Researcher: The target is a helix-turn-helix protein from the Bacteroidota/Chlorobiota group.

Target sequence: MADMNNITDFEDILIEKYGDKGTAKRDKYDADSLAFRLGVMLKQARKDANLTQEELAERTGTKKSYISRIERGLSDIQISTFHKLIETGLGRSLNISIG

Starting minibinder sequence: QNLVDDLAFFLRFEANSLYRGKEEENGEAEFSDEELDEFKDIVKEIIKVIKNKLSATKIGRKKVNELEKIKPEDIKSPEDVKKLLEEFLKILKQ

Modeller: However plausible, the structures and binding effects discussed here are all predictions, not measurements.

Researcher: The first candidate is E14D, in the binder's first helix. The glutamate lies against target Y18 and hydrogen-bonds to it. What happens?

Modeller: Predicted binding is much weaker, so the starting design remains the running best. The candidate has no reliable placement on the target. Aspartate keeps the charge but is one methylene shorter, which suggests that reach matters here.

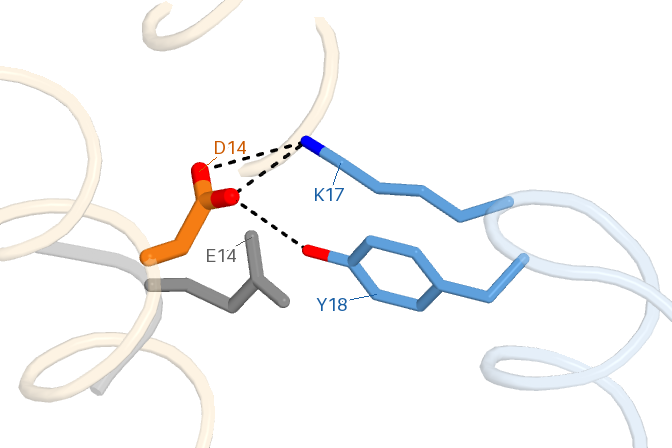
Binder edit E14D beside target K17 and Y18, with the old side chain in gray, the new one in orange and target residues in blue. Throughout, dashed lines are the polar contacts of just the one model drawn; the text counts only contacts that most of the models share.

Researcher: What about R12Q on the same helix, where the arginine rests against target F36?

Modeller: It is predicted to be advantageous and becomes the running best. Glutamine also rests against target F36, so the contacts don't explain the gain. A smaller, neutral but still polar side chain may suit this spot.

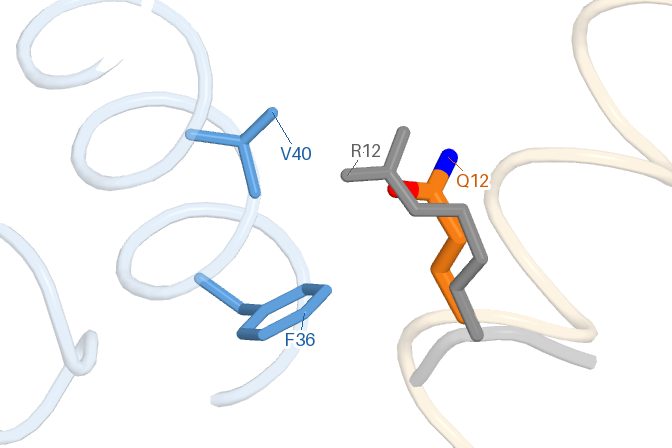
Binder edit R12Q with target F36 and V40.

Researcher: And if Q12L replaces that glutamine beside target F36 with leucine?

Modeller: That candidate underperforms in silico, and glutamine stays. Leucine keeps the contact with target F36, and binder R20 gains a salt bridge to target D32, neither of which accounts for the loss. An aromatic neighbour apparently doesn't guarantee that a more hydrophobic residue helps.

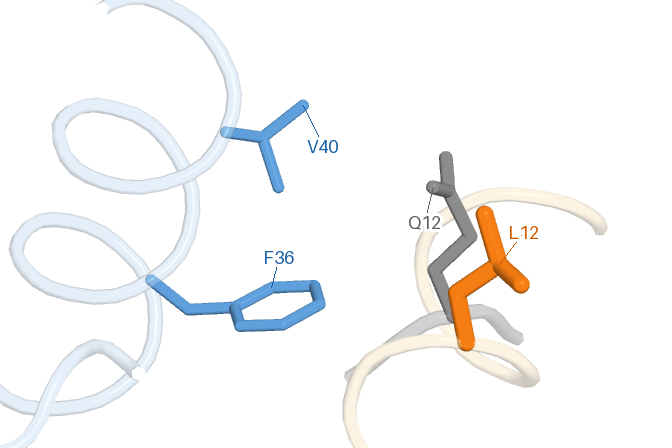
Binder edit Q12L with target F36 and V40.

Researcher: In the binder's second helix, E45 sits close to target E16. How does E45Q fare?

Modeller: Predicted binding is improved, and E45Q joins R12Q in the running best. The glutamine contacts target I13, while target F10 gains binder V49 as a partner and loses binder L3. Removing repulsion between two carboxylates probably lets this helix settle against the hydrophobic surface.

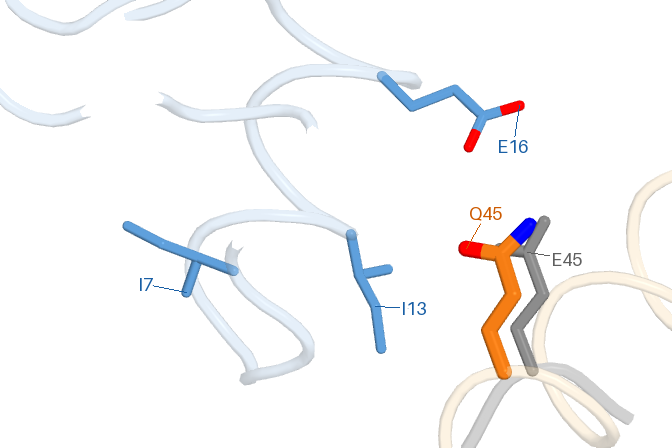
Binder edit E45Q with target I7, I13 and E16.

Researcher: K76E reverses a charge in a binder loop, where the lysine has no lasting contact with the target. What is the effect?

Modeller: It is predicted to be damaging, so lysine is kept. The glutamate has no lasting contact either. Elsewhere, some contacts form and others disappear, including the salt bridge from binder D6 to target R37. Long-range electrostatics could contribute, but there is no direct explanation.

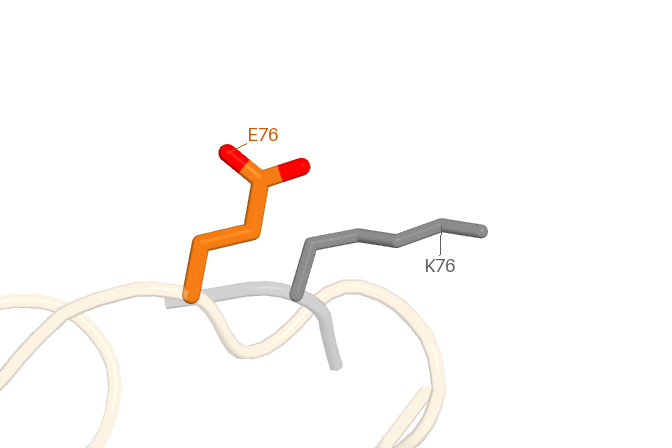
Binder edit K76E, with no target residue near enough to draw.

Researcher: Binder F13, in the first helix, nestles among target Y29, D32, S33 and F36. What does F13K do?

Modeller: The candidate is expected to be a far weaker binder and is set aside. Lysine forms a salt bridge with target D32 and touches target Y18 and Y29, but not S33 or F36. Binder F9 moves from target R37 and V40 to target Y29, D32 and S33. The charge pair seems a poor substitute for a broad aromatic face.

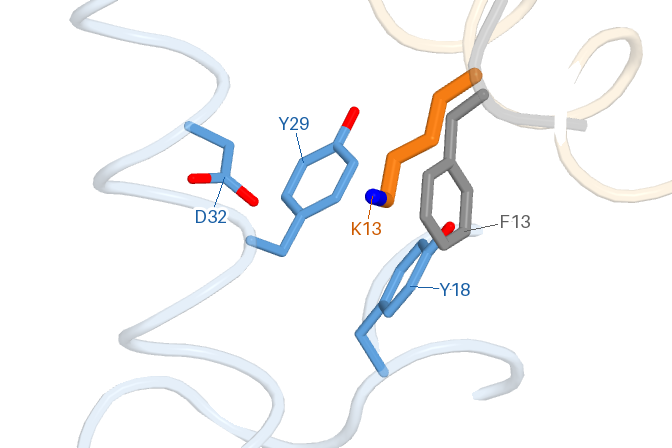
Binder edit F13K with target Y18, Y29 and D32, the earlier binder overlaid on the candidate's pose.

Researcher: Suppose F13K comes with E14G and Q45E. In the running best, binder F13 has those same four partners, binder E14 has a salt bridge to target K17 and a hydrogen bond to target Y18, and binder Q45 touches target I13.

Modeller: Predicted binding is greatly reduced, and none of these is kept. No dependable bound arrangement emerges. Lysine at binder position 13 and glutamate at 45 are each disfavored separately, and glycine may loosen the helix, but their shares can't be separated here.

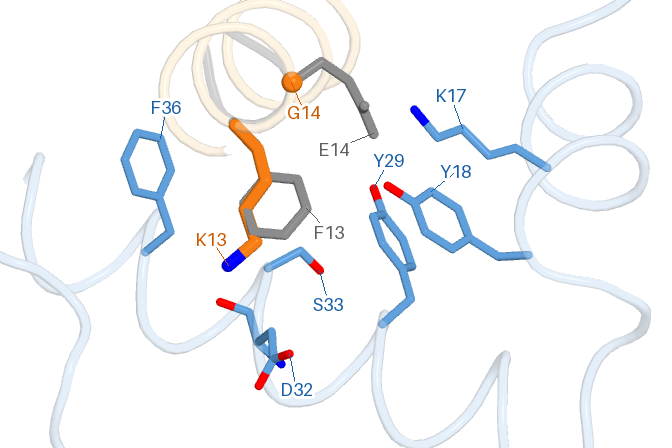
Binder edits F13K and E14G, overlaid on the earlier design's pose, with target K17, Y18, Y29, D32, S33 and F36.

Researcher: How about N16S, where the asparagine in the binder's first helix leans on target F36?

Modeller: Predicted binding is essentially unchanged, and the running best keeps asparagine. Serine still reaches target F36, so the amide appears dispensable.

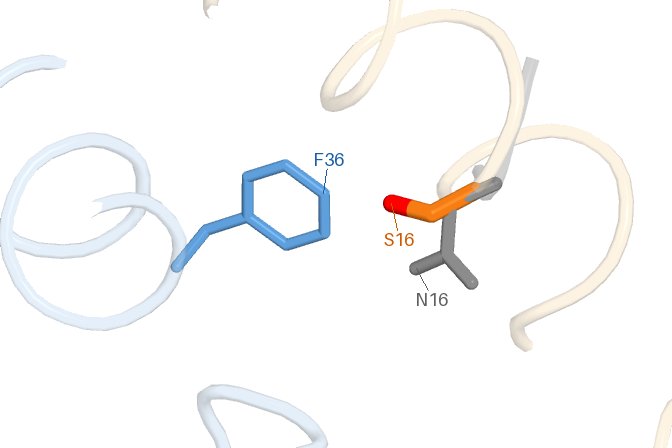
Binder edit N16S with target F36.

Researcher: Another candidate combines L7R, Q12D and E14D along the first helix. The leucine touches target F10, the glutamine target F36, and the glutamate target K17 and Y18. What is predicted?

Modeller: It underperforms badly in silico and is dropped. Its position on the target is too uncertain to assign contacts. E14D is very unfavorable alone and might suffice, though putting a charge beside each of two target phenylalanines could add to the cost.

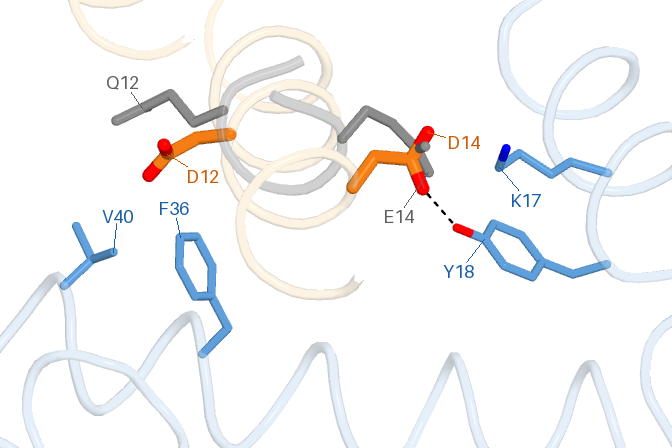
Binder edits E14D and Q12D with target K17, Y18, F36 and V40.

Researcher: Take F10Y, E14N and V49L together. In the first helix, binder F10 contacts target F10, I13, L14, Y18 and Y29, and binder E14 engages target K17 and Y18. In the second, binder V49 meets target D9, F10 and I13.

Modeller: Predicted binding is weaker, so the running best stands. The tyrosine keeps the ring's partners and hydrogen-bonds to target Y18, but the asparagine only grazes that residue and the leucine misses target F10. The binder shifts, and its D6 loses the salt bridge to target R37. Lost charge pairs may outweigh the new hydrogen bond, though no single edit can be blamed.

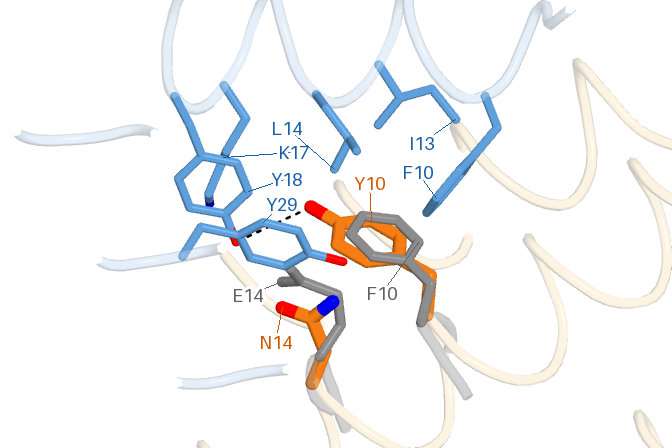
Binder edits F10Y and E14N with target F10, I13, L14, K17, Y18 and Y29.

Researcher: What of L7A alone, at the first-helix leucine lying against target F10?

Modeller: The edit is predicted to be damaging, and leucine stays. Alanine hardly reaches target F10. Although binder L3 now touches that ring and binder E38 pairs with target K17, the leucine's hydrophobic bulk is probably missed.

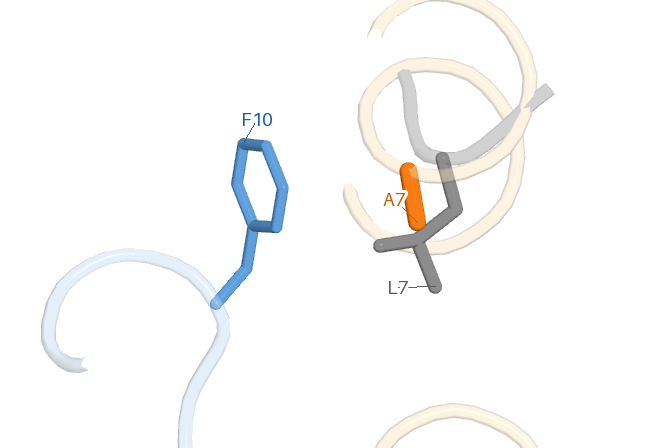
Binder edit L7A with target F10.

Researcher: Next come A8G and F9Y in the first helix, with K48L in the second. Binder F9 touches target R37 and V40, while the alanine and lysine make no consistent contact. How does this compare?

Modeller: It outperforms the running best in silico, and all three edits are carried forward. The glycine makes no consistent contact, the tyrosine retains target R37 and V40, and the leucine reaches target M4 and I7. Extra hydrophobic coverage is a plausible reason, but no candidate isolates any of the three.

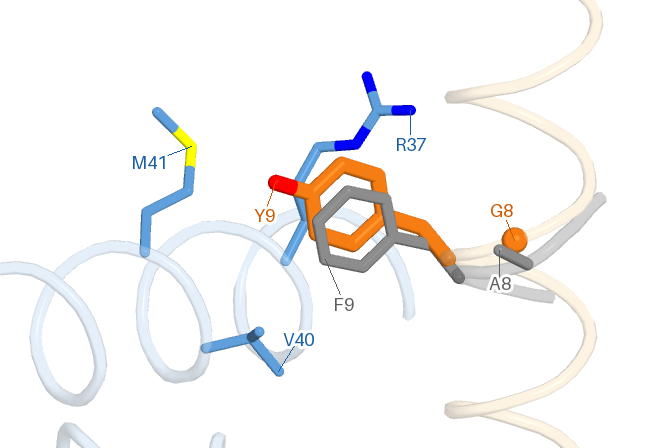
Binder edits F9Y and A8G with target R37, V40 and M41.

Researcher: In this running best, binder N16 still touches target F36. What does N16S do here?

Modeller: It is predicted to be tolerated, with no real gain, and isn't adopted. Serine again preserves the contact, suggesting that either small polar residue serves.

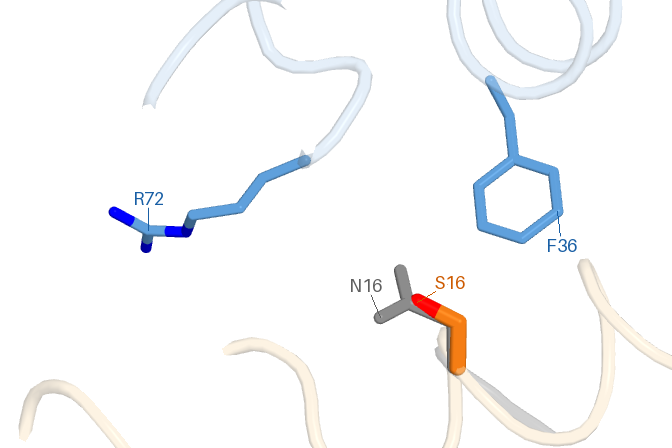
Binder edit N16S with target F36 and R72.

Researcher: Binder I46, in the second helix, only brushes target I13. What about I46V?

Modeller: Predicted binding is about the same, and isoleucine remains. Valine brushes target I13 too, so the missing carbon probably contributes little.

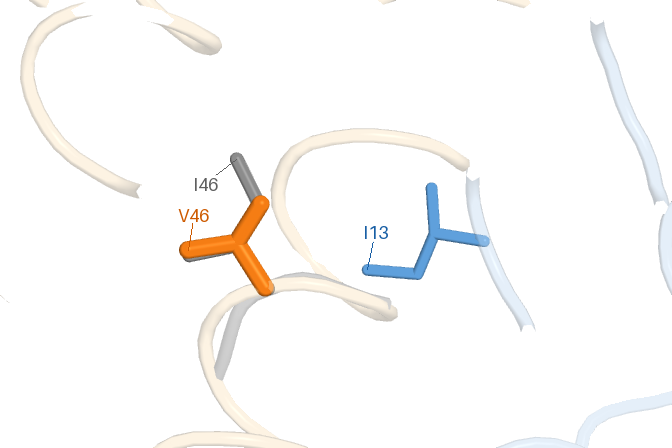
Binder edit I46V with target I13.

Researcher: And K90E, in the binder's fourth helix, where the lysine has no persistent target contact?

Modeller: This leaves predicted binding practically unchanged, and the running best is retained. Glutamate finds no persistent partner either, which likely explains the indifference. Compared with K76E, it suggests that the cost of reversing a charge away from the interface depends on its location.

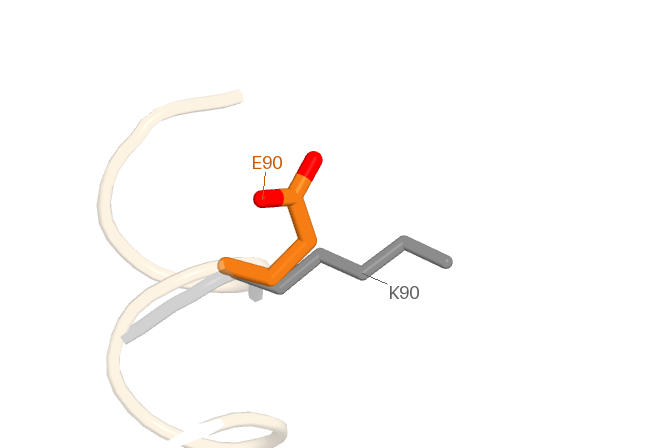
Binder edit K90E, with no target residue near enough to draw.

Researcher: Returning to binder I46 and its slight contact with target I13, how does I46F fare?

Modeller: It is predicted to be severely damaging and isn't kept. Phenylalanine contacts target F10 and I13, and binder K53 gains a salt bridge to target D9, but binder N52 loses its hydrogen bond to the backbone of target I7. Since valine is tolerated, the ring may be too bulky, disturbing how the helix sits even as it adds contacts.

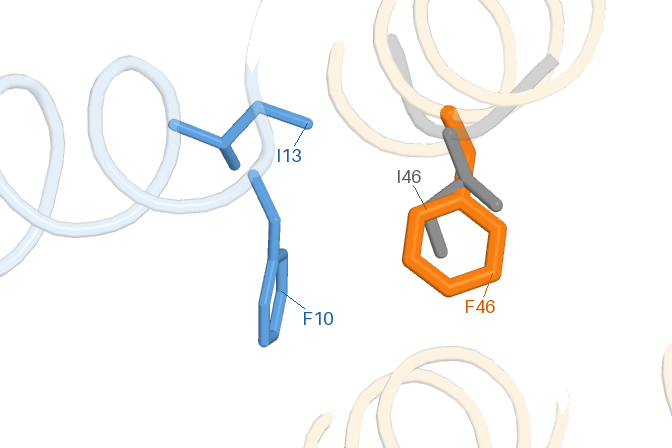
Binder edit I46F with target F10 and I13.

Researcher: Consider L3D, F10A and I46V together. Binder L3, early in the first helix, grazes target F10; binder F10 sits among target F10, I13, L14 and Y29; and binder I46 skims target I13.

Modeller: This is expected to be a much weaker binder, so the running best holds. The aspartate has no stable contact, and the alanine and valine touch only target F10. As I46V alone is tolerated, emptying the aromatic ring's hydrophobic site is a likely cause, though the new charge or the combination could also matter.

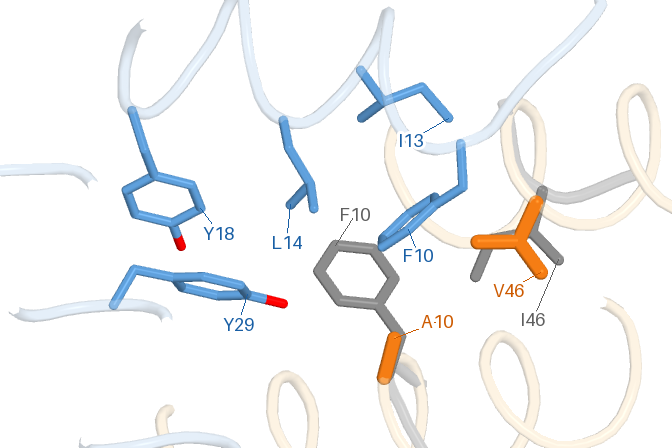
Binder edits F10A and I46V with target F10, I13, L14, Y18 and Y29.

Researcher: Binder Q45, in the second helix, now lies against target M4, I7 and I13. What happens with Q45F?

Modeller: Predicted binding is reduced, and glutamine stays. Phenylalanine has the same partners, so the contacts give no clear cause. With glutamate also disfavored, the position may prefer a neutral, flexible side chain of moderate size.

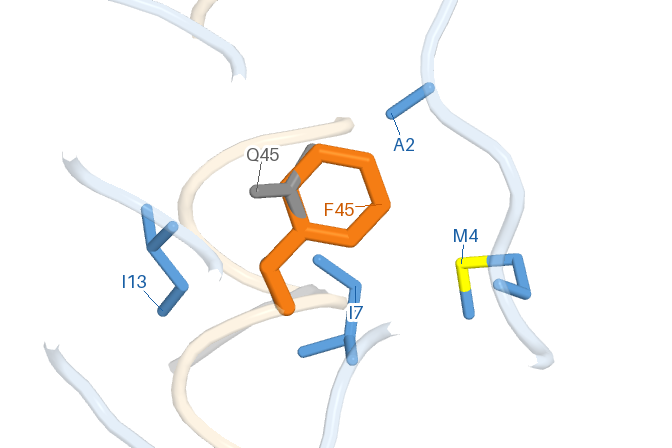
Binder edit Q45F with target A2, M4, I7 and I13.

Researcher: Which design is best overall?

Modeller: The one carrying A8G, F9Y, R12Q, E45Q and K48L. Its predicted binding is far stronger than the starting design's, and its interface is modelled with confidence.

Final sequence: QNLVDDLGYFLQFEANSLYRGKEEENGEAEFSDEELDEFKDIVKQIILVIKNKLSATKIGRKKVNELEKIKPEDIKSPEDVKKLLEEFLKILKQ

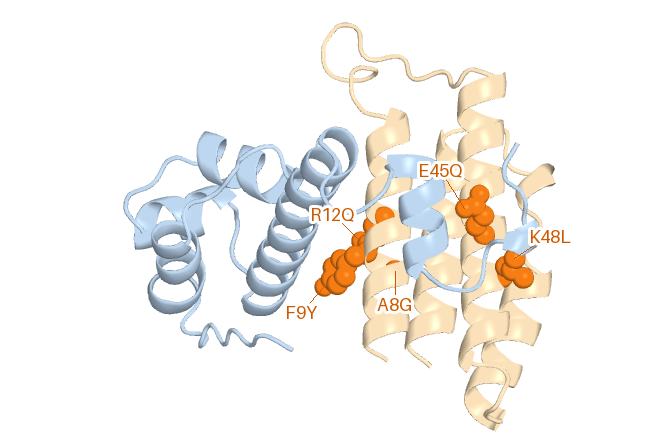
The whole final complex, with the target in pale blue, the binder in pale orange and side chains that differ from the start as orange spheres.

Researcher: What does this target want from a binder?

Modeller: The predictions favor an aromatic centre on the first helix, with binder F10 against target F10, I13, L14 and Y29, and binder F13 against target Y29, D32, S33 and F36. Around it, binder L7 covers target F10, binder Y9 meets target R37 and V40, and binder D6 pairs with target R37. Binder position 14 does best with glutamate, long enough to engage target K17 and Y18. Beside target F36, glutamine is preferred at binder position 12, while 16 accepts asparagine or serine.

On the binder's second helix, they favor neutral Q45 near the target's acidic E16, isoleucine or valine at 46, and aliphatic L48 and V49 spanning target M4, I7, F10 and I13, although neither of those two is tested alone. They disfavor shortening binder L7 or E14, trading the central rings for charged or tiny residues, placing acid at binder 45 or 76, and putting phenylalanine at binder 45 or 46.